# Editing a minibinder against a bacterial NusG-like protein

The starting design was a 67-residue helical minibinder modelled against a bacterial protein containing a NusG-like N-terminal domain. Nothing here was measured in an experiment: all structures and binding effects are computational predictions.

Target sequence: MNQDASREWFAIRTKPQQEQTARLHYQRQGYVVYLPMMRVIVRHARKVEEKLKPFFPGYLFLHLAPLEQNWVAISSTRGALGPIFFGDQYPPVPDWIIADLQAKEDASGAVPLAELQKKGLAPGIAVAVQLDDDTSAQGLFYSFSGQDNVVVLLNFLNRQVKTTLPLDRVKLG

Starting binder: DFKELKKEFFEEMEKFFEYFAENKNPKVVKKAEKLLDKYRKKINKTDDELAVVREYIYFFIKLAQLQ

Computed backbone of the complex, before any changes:
Amino acid sequence: MNQDASREWFAIRTKPQQEQTARLHYQRQGYVVYLPMMRVIVRHARKVEEKLKPFFPGYLFLHLAPLEQNWVAISSTRGALGPIFFGDQYPPVPDWIIADLQAKEDASGAVPLAELQKKGLAPGIAVAVQLDDDTSAQGLFYSFSGQDNVVVLLNFLNRQVKTTLPLDRVKLG
Amino acid sequence: DFKELKKEFFEEMEKFFEYFAENKNPKVVKKAEKLLDKYRKKINKTDDELAVVREYIYFFIKLAQLQ
């Protein structure tokens, strides 16, 4: 039923940590909803866990025809704060941008960090680490740490040392 | 190369800026201009399309938070 050529994507603010609540209630109302998620690795008590977190915390997207919408209902949905607008306009996000983001989701439905997909990083893969302008080291990829950092295992003085580094300091090999 | 793709993102960012700036006071518009320049620089530094999309959407989000 969402075959109207006039549909566009709109960003919706949600209450903090209620992105899934808002998505569920929008879906129950029949809206086409996109809530991009990213994979985050969390370590608790020597266990490594993967969790999904919103790629854009506090935001999701609706694909809808703006001229026929009940914007009051959109703004009053449980978990939501309302659409982003500038002046008197709701600025759309072009379809090709949202489609490009959706196309980059992995098999689990998460949007990976682009640098990670290009680098082919997985636990135990050999990596080269740039420690400073003149120094590099060999190590093993251990895990991701947030959006922009990684944990690697480096050999230093015959010991393995877990080191957190920006992702751009790490290459395969 | 995706230099032409980056130009399309910059054009869309300019449209958001123009929507935002309409009927705003000059002090707020100046802050938005600095934000636009910041995110254009971030996008120019990357060679990865997903990173470009991420910074584009964050520009949109940060612009909305500015008003």
């Amino acid at each position: 039923m969402n075959q109207d050529a006039s549909r566009e994507w709109f960003a919706i603010r949600t209450k903090p940590q209620q992105e899934q609540t808002a998505r569920l209630h929008y879906q129950r109302q029949g809206y086409v909803v996109y809530l991009p998620m990213m994979r985050v690795i969390v370590r608790h008590a020597r266990k490594v866990e993967e969790k999904l977190k919103p790629f854009f915390p506090g935001y999701l997207f609706l694909h809808l025809a703006p001229l026929e919408q009940n914007w009051v209902a959109i703004s009053s949905t449980r978990g939501a704060l309302g659409p982003i607008f500038f002046g008197d306009q709701y600025p759309p996000v072009p379809d090709w941008i949202i489609a490009d983001l959706q196309a980059k989701e992995d098999a689990s439905g998460a949007v990976p960090l682009a640098e990670l997909q290009k680098k082919g990083l997985a636990p135990g893969i050999a990596v080269a680490v740039q420690l400073d302008d003149d120094t590099s080291a060999q190590g093993l990829f251990y895990s991701f740490s947030g959006q922009d950092n990684v944990v690697v295992l480096l050999n230093f003085l015959n010991r393995q040392v877990k080191t957190t580094l920006p992702l751009d300091r790490v290459k395969l090999g | 190369d995706f230099k032409e793709l980056k130009k399309e993102f910059f054009e869309e960012m300019e449209k958001f800026f123009e929507y935002f700036a309409e009927n705003k006071n000059p002090k707020v518009v100046k802050k938005a201009e600095k934000l636009l320049d910041k995110y254009r620089k971030k996008i120019n530094k990357t060679d990865d399309e997903l990173a470009v999309v991420r910074e584009y959407i964050y520009f949109f989000i940060k612009l909305a938070q500015l008003q």

The binder leaned on the target with helices 1 and 3. In helix 1, Phe9 lay against target Trp96 and Ile97, while Tyr19 and Phe20 met target Phe86. Helix 3 ran from Leu50, beside target Val111 and Leu113, past target Phe56 and Tyr59, to Leu63 and Ala64 at target Phe86. Salt bridges and hydrogen bonds bordered this largely hydrophobic surface. Each candidate was made from the running best and compared with it.

## Helix 3 and the tail

The first candidate combined L50E, R54N, Y58F and L63A in helix 3, and predicted binding was far weaker. The binder could not be placed reliably. Its Leu50 had rested against target Lys104, Val111 and Leu113, Arg54 had paired with target Asp148, and Tyr58 and Leu63 had met target Phe56 and Phe86. Adding charge to a hydrophobic patch, losing a salt bridge and trimming a leucine could each have contributed.

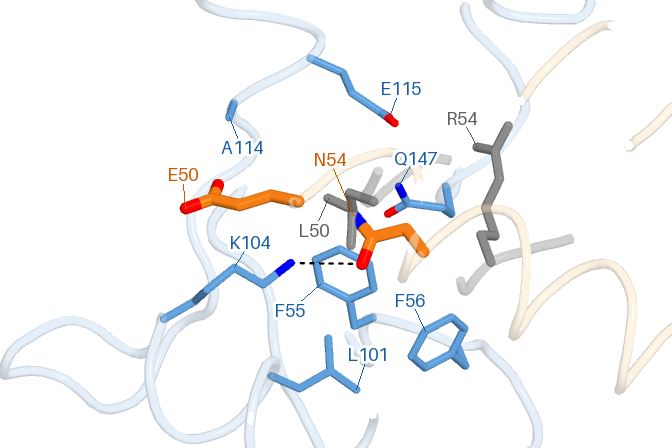
L50E and R54N near target Phe55, Phe56 and Lys104, with old side chains gray, new ones orange and target residues blue. Only one of the repeated predictions is pictured each time, with dashes for its possible hydrogen bonds; the text goes by what most predictions agree on, which may be fewer bonds.

Q67K, alone in the binder's C-terminal loop, underperformed heavily in silico. Gln67 had formed a hydrogen bond to the backbone of target Phe85, whereas lysine made no lasting contact. Glutamine's amide can both donate and accept hydrogen bonds, and it probably helped fasten this end of the binder.

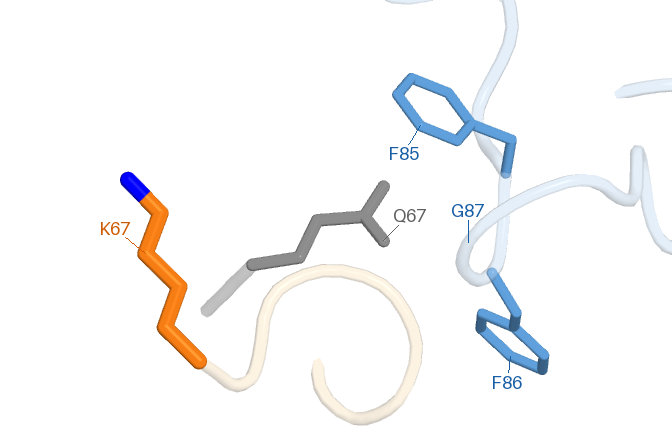
Q67K beside target Phe85, Phe86 and Gly87.

## The face formed by helices 1 and 3

With F9L, E12R and F60R, predicted affinity was lower. Binder Leu9 kept target Trp96 but lost Ile97, and Arg12 met target Pro94 as glutamate had. Binder Phe60 had covered target Ile84, Pro91 and Val93; arginine retained Val93 and hydrogen-bonded to the backbone of Pro91 and Pro92. The new polar bonds apparently did not repay the lost hydrophobic contact.

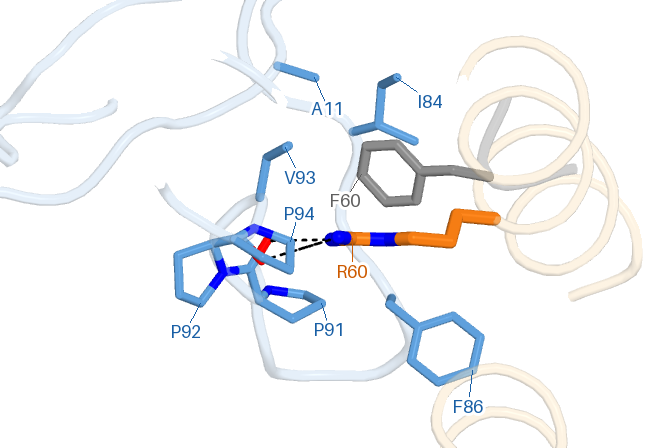
F60R among target Ile84, Pro91, Pro92 and Val93.

The next candidate carried E12N, E49G, Y56W and I61A and came out far behind in the prediction, with no dependable binding position. Glycine removed the salt bridge from binder Glu49 to target Lys104, and it tends to destabilize helices. Tryptophan added bulk by target Ile97, alanine shortened the side chain facing target Tyr59, and asparagine changed the one facing target Pro94. Their effects could not be separated.

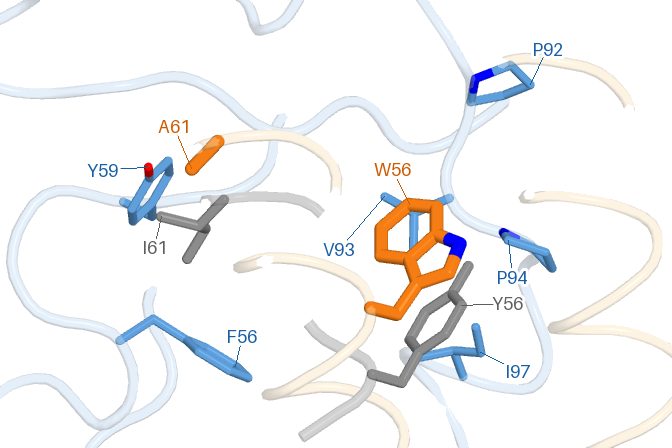
Y56W and I61A near target Phe56, Tyr59 and Ile97.

E8P, I61S and A64Y made the modelled interaction much weaker, and the binder's placement became uncertain. Proline may have disrupted helix 1 where Glu8 had touched target Trp96. Serine offered target Tyr59 little hydrophobic surface, and tyrosine may have overfilled the space binder Ala64 occupied against target Ile84 and Phe86.

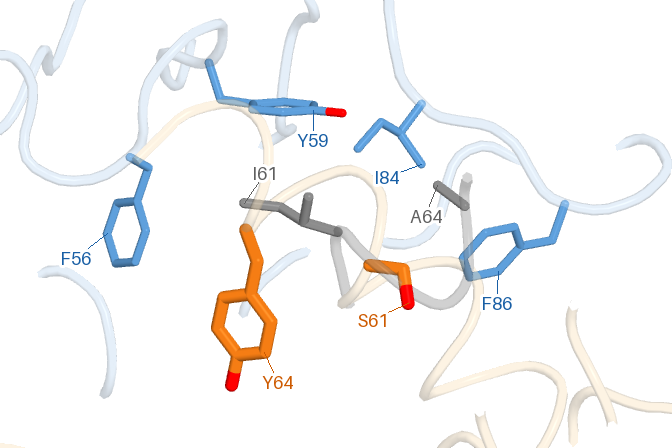
A64Y and I61S, laid onto the earlier design's pose, near target Phe56, Tyr59, Ile84 and Phe86.

For D48A, F60L and Q67S, predicted affinity was far lower, and no trustworthy arrangement emerged. Alanine could not reproduce binder Asp48's salt bridge to target Lys118. Leucine was smaller than the ring at position 60, and serine was probably too short to reach the backbone of target Phe85.

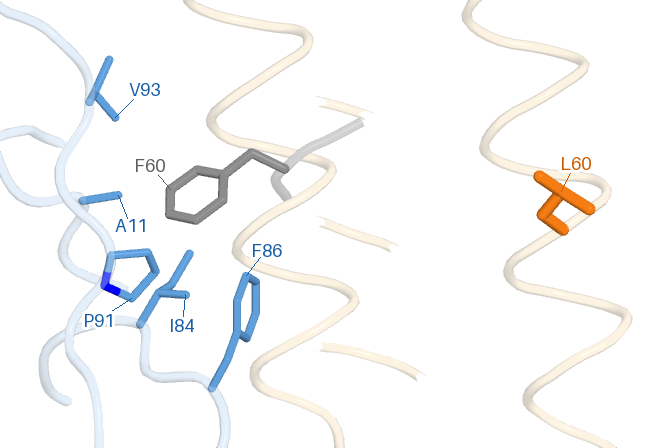
F60L, laid onto the earlier design's pose, near target Ile84, Pro91 and Val93.

A candidate with F16N, L50R and V53I underperformed badly in silico, leaving its contacts unreadable. Asparagine replaced the binder ring lying on target Pro91, and isoleucine enlarged the side chain facing target Leu101. Arginine brought positive charge to the hydrophobic patch beside target Lys104, a plausible but unisolated cause.

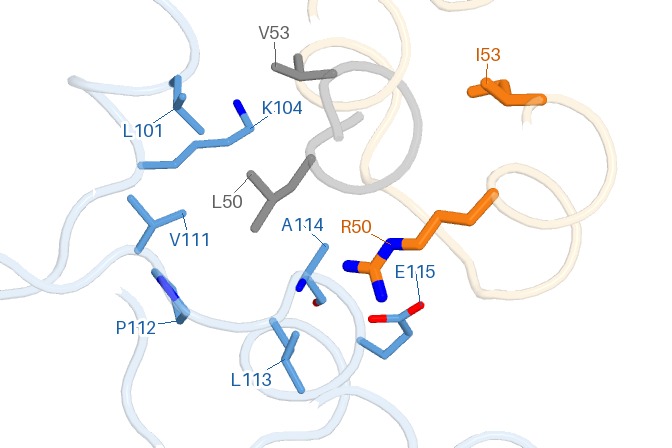
L50R and V53I, laid onto the earlier design's pose, near target Leu101, Lys104, Val111 and Leu113.

After F20M, K24E and E49D, predicted binding was much weaker, without a settled position for the binder. Methionine removed a ring from target Phe86, glutamate reversed a charge that had only grazed target Gly87, and aspartate shortened the acid between target Lys104 and Asp100. Chemically modest edits were not necessarily safe in combination.

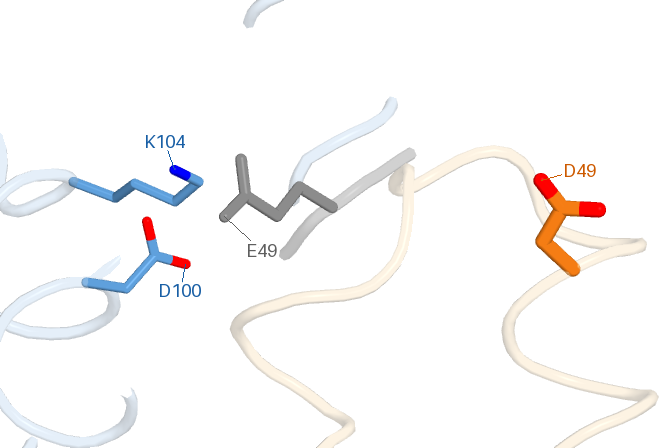
E49D, laid onto the earlier design's pose, near target Asp100 and Lys104.

A64R by itself came out far behind in the prediction, and the complex could not be modelled with confidence. Binder Ala64 had fitted against target Ile84 and Phe86. Together with the earlier tyrosine variant, this suggested a site with little room for a large side chain.

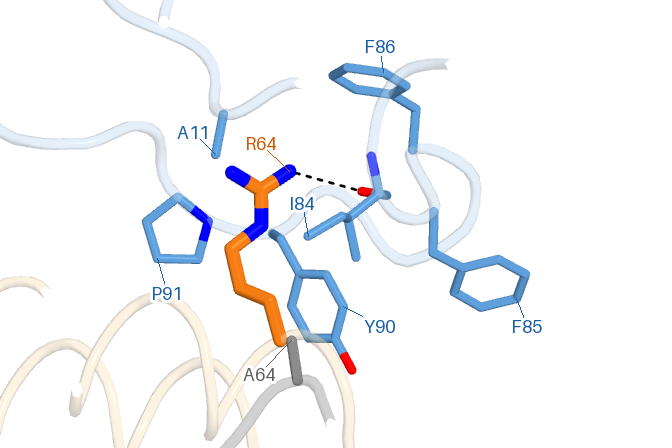
A64R among target Ile84, Phe85, Phe86 and Pro91.

## Helix 1 and its neighbours

The single edit E12T outperformed the starting design in silico and became the running best. Binder Glu12 had touched target Pro94, but threonine had no persistent partner. Elsewhere, binder Phe16 gained target Gln89 and Tyr90 and Val53 gained target Trp96, while Phe60 lost target Val93 and Gln65 lost its hydrogen bond to target Tyr59. Threonine may have let the helices settle differently, though the contacts gave no clear explanation.

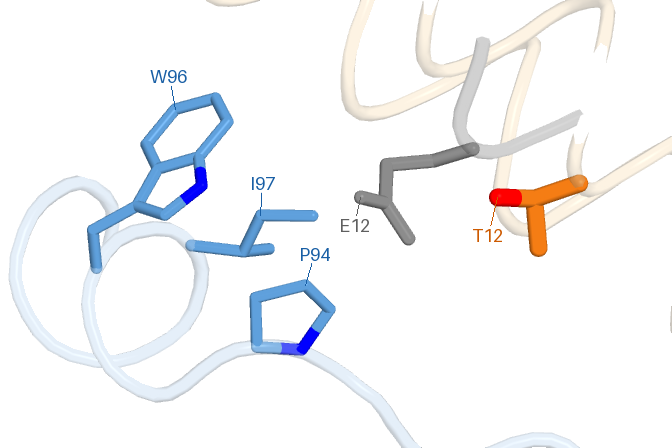
E12T near target Pro94, Trp96 and Ile97.

Adding E8R, I61L and Q65E weakened the modelled interaction. Binder Arg8 reached target Trp96, Leu61 kept target Phe56 and Tyr59, and Glu65 hydrogen-bonded to Tyr59. However, binder Leu5 lost target Trp96, and Phe16 lost target Gln89 and Tyr90. Those losses may have outweighed the gains, so the edited residues alone were a poor guide.

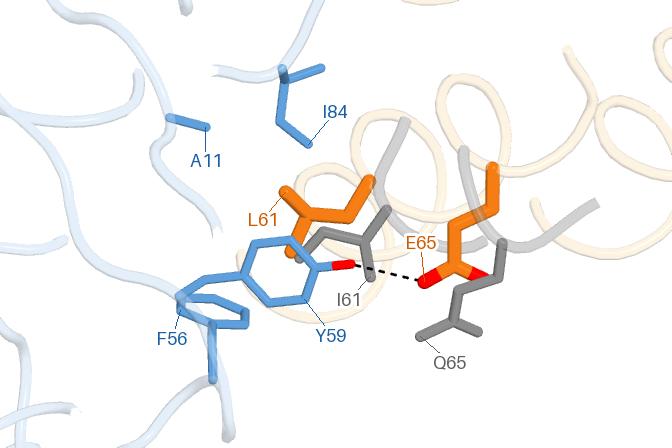
I61L and Q65E near target Phe56 and Tyr59.

Predicted affinity was higher with F16Y, V53I and K62R, and all three were carried forward. Binder Tyr16 kept target Phe86, Gln89 and Pro91 but gave up Tyr90 and Pro92. Ile53 met target Trp96, without valine's contact to Ile97, and position 62 stayed off the target. The contacts did not explain the gain, but V53I's appearance here showed why an edit should not be dismissed for its earlier company.

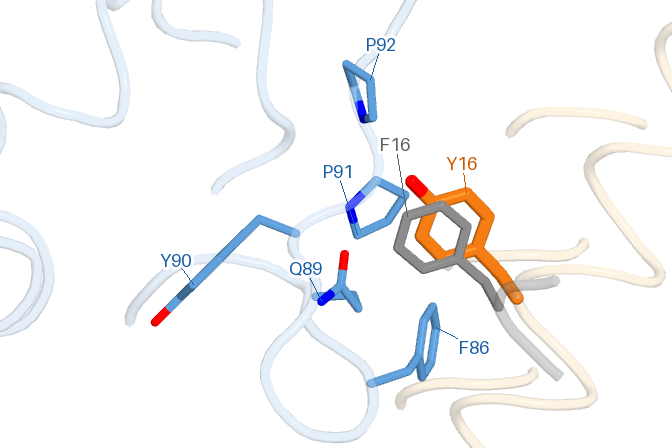
F16Y beside target Phe86, Gln89, Tyr90, Pro91 and Pro92.

Y19F, K42W and F60N together underperformed by a wide margin in silico. Binder Phe19 kept target Phe86 but lost Gln89. Tryptophan removed the salt bridge from Lys42, in helix 2, to target Asp148, and Asn60 abandoned target Phe86 and Pro91. The binder also shifted, pulling its Phe9 off target Trp96 and Ile97, so the damage appeared to spread beyond the edits.

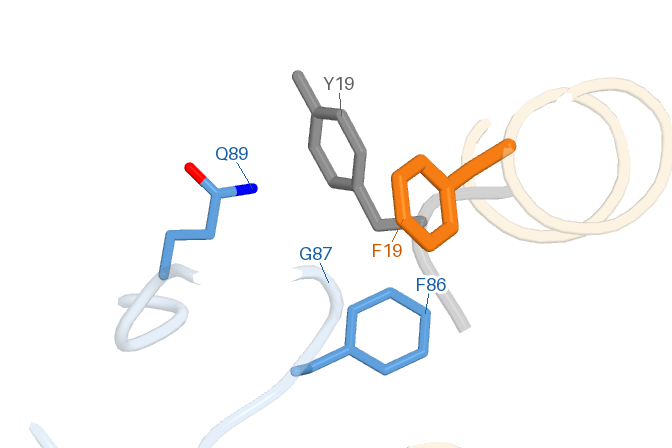
Y19F near target Phe86, Gly87 and Gln89.

## The rim of the interface

D47S, in the binder loop before helix 3, gave weaker predicted binding. Neither aspartate nor serine held a contact with the target, so the interface offered no explanation. An effect on the loop's shape or the binder's charge was possible.

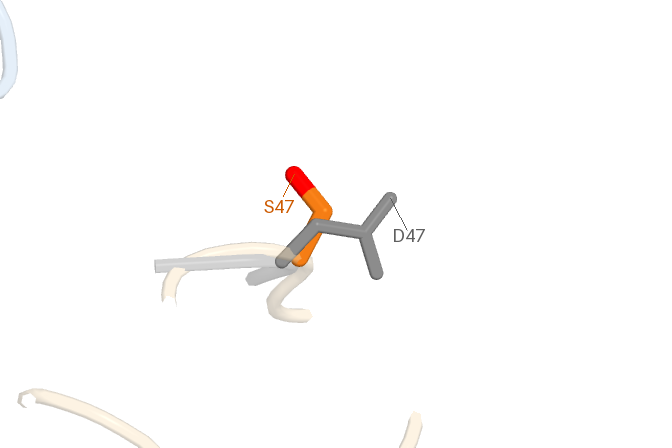
D47S, with no target residue close enough to be drawn.

The combination of Y19L, E49L, Y58L and R62E came out ahead in the prediction and became the running best. Binder Glu49 had paired with target Lys104 but also sat near the like-charged Asp100; leucine instead lay against target Trp96. Leu19 kept target Phe86 and Gln89, Leu58 kept target Phe56, and Glu62 remained uninvolved. Binder Gln65 regained its hydrogen bond to target Tyr59, while Phe60 lost target Pro91. Exchanging mixed electrostatics for hydrophobic contact may have helped, although no edit was isolated.

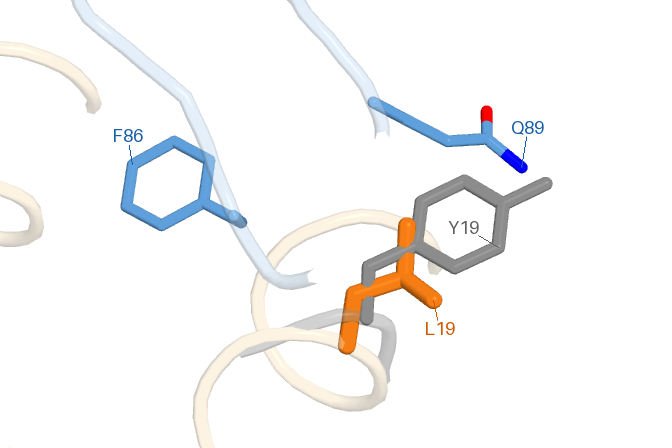
Y19L beside target Phe86 and Gln89.

With F9K, L19N, L49W and Q67K, the modelled interaction became far weaker and the binding position doubtful. Lysine and asparagine put polar groups where the binder had met target Trp96, Ile97 and Phe86, and tryptophan may have crowded Trp96. Q67K had already been costly by itself, so the others could not be judged separately.

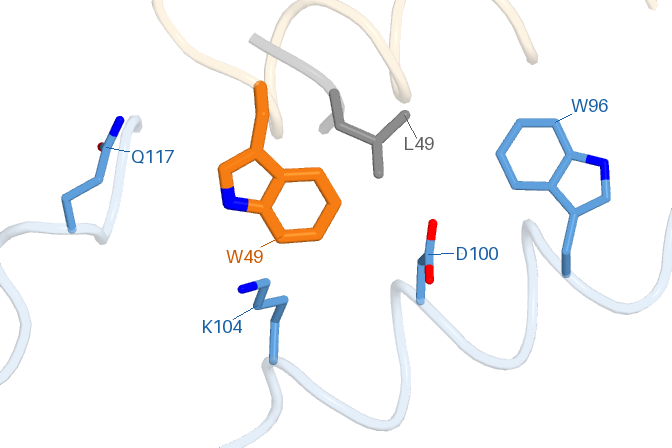
L49W near target Trp96, Asp100 and Lys104.

## Leucines in helix 3

L63V alone left predicted affinity much lower. Valine still touched target Phe86, but binder Leu19 lost that ring, Leu49 lost target Trp96, and Gln67 lost its bond to the backbone of target Phe85. Binder Thr12 and Tyr16 gained contacts with target Pro92 and Tyr90, respectively. The shorter side chain probably altered how the binder sat around Phe86.

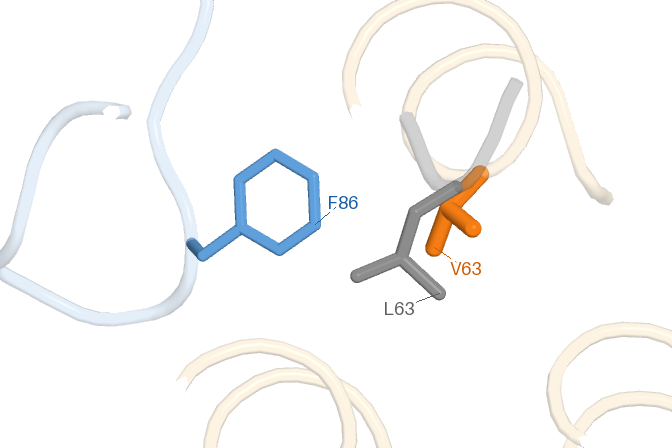
L63V against target Phe86.

Under L50Y, predicted binding was far weaker. Binder Leu50 had nestled among target Phe55, Lys104, Val111 and Leu113, while tyrosine retained only Lys104. Binder Gln65 also lost its hydrogen bond to target Tyr59. Like the charged variants before it, the rigid ring seemed a poor match for a pocket suited to leucine.

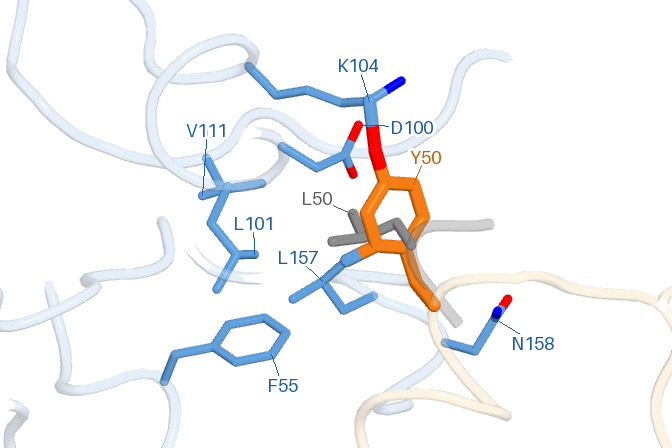
L50Y near target Phe55, Lys104 and Val111.

## The whole interface

The best design overall carried E12T, F16Y, Y19L, E49L, V53I, Y58L and K62E relative to the start. Its predicted binding was far stronger than the starting design's, and its interface was modelled with confidence.

Final binder: DFKELKKEFFETMEKYFELFAENKNPKVVKKAEKLLDKYRKKINKTDDLLAVIREYILFFIELAQLQ

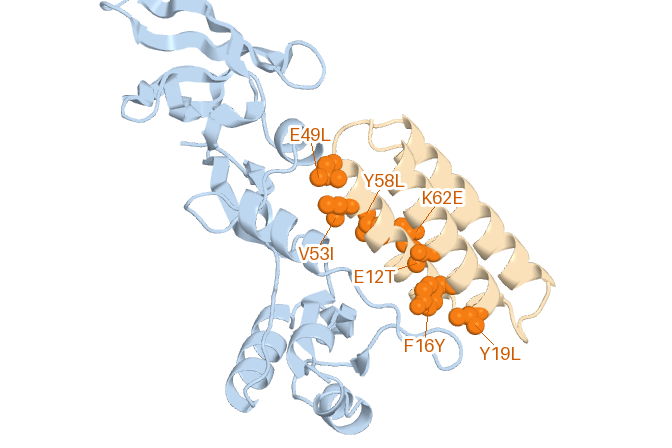
The final complex, with the target pale blue, the binder pale orange and side chains that differ from the start shown as orange spheres.

The predictions favored a hydrophobic face fitted closely to the target. Binder Leu5, Phe9, Leu49, Ile53 and Tyr56 covered the patch formed by target Trp96 and Ile97. Binder Arg54, Ile57, Leu58 and Ile61 lay along the aromatic surface of target Phe55, Phe56, Tyr59 and Phe61. Binder Tyr16, Leu19, Phe20, Leu63 and Ala64 surrounded target Phe86, with Gln65 and Gln67 adding hydrogen bonds nearby.

Single edits gave the firmest guidance. The predictions favored leucine at binder positions 50 and 63, a small side chain at 64, glutamine at 67, aspartate at 47, and threonine over glutamate at 12. Combined edits more tentatively supported rings at 9, 16, 20 and 60 and leucine at 49. They disfavored charge or a ring in the Leu50 pocket, bulk at Ala64, shortening Leu63, and trading hydrophobic contact for polar side chains.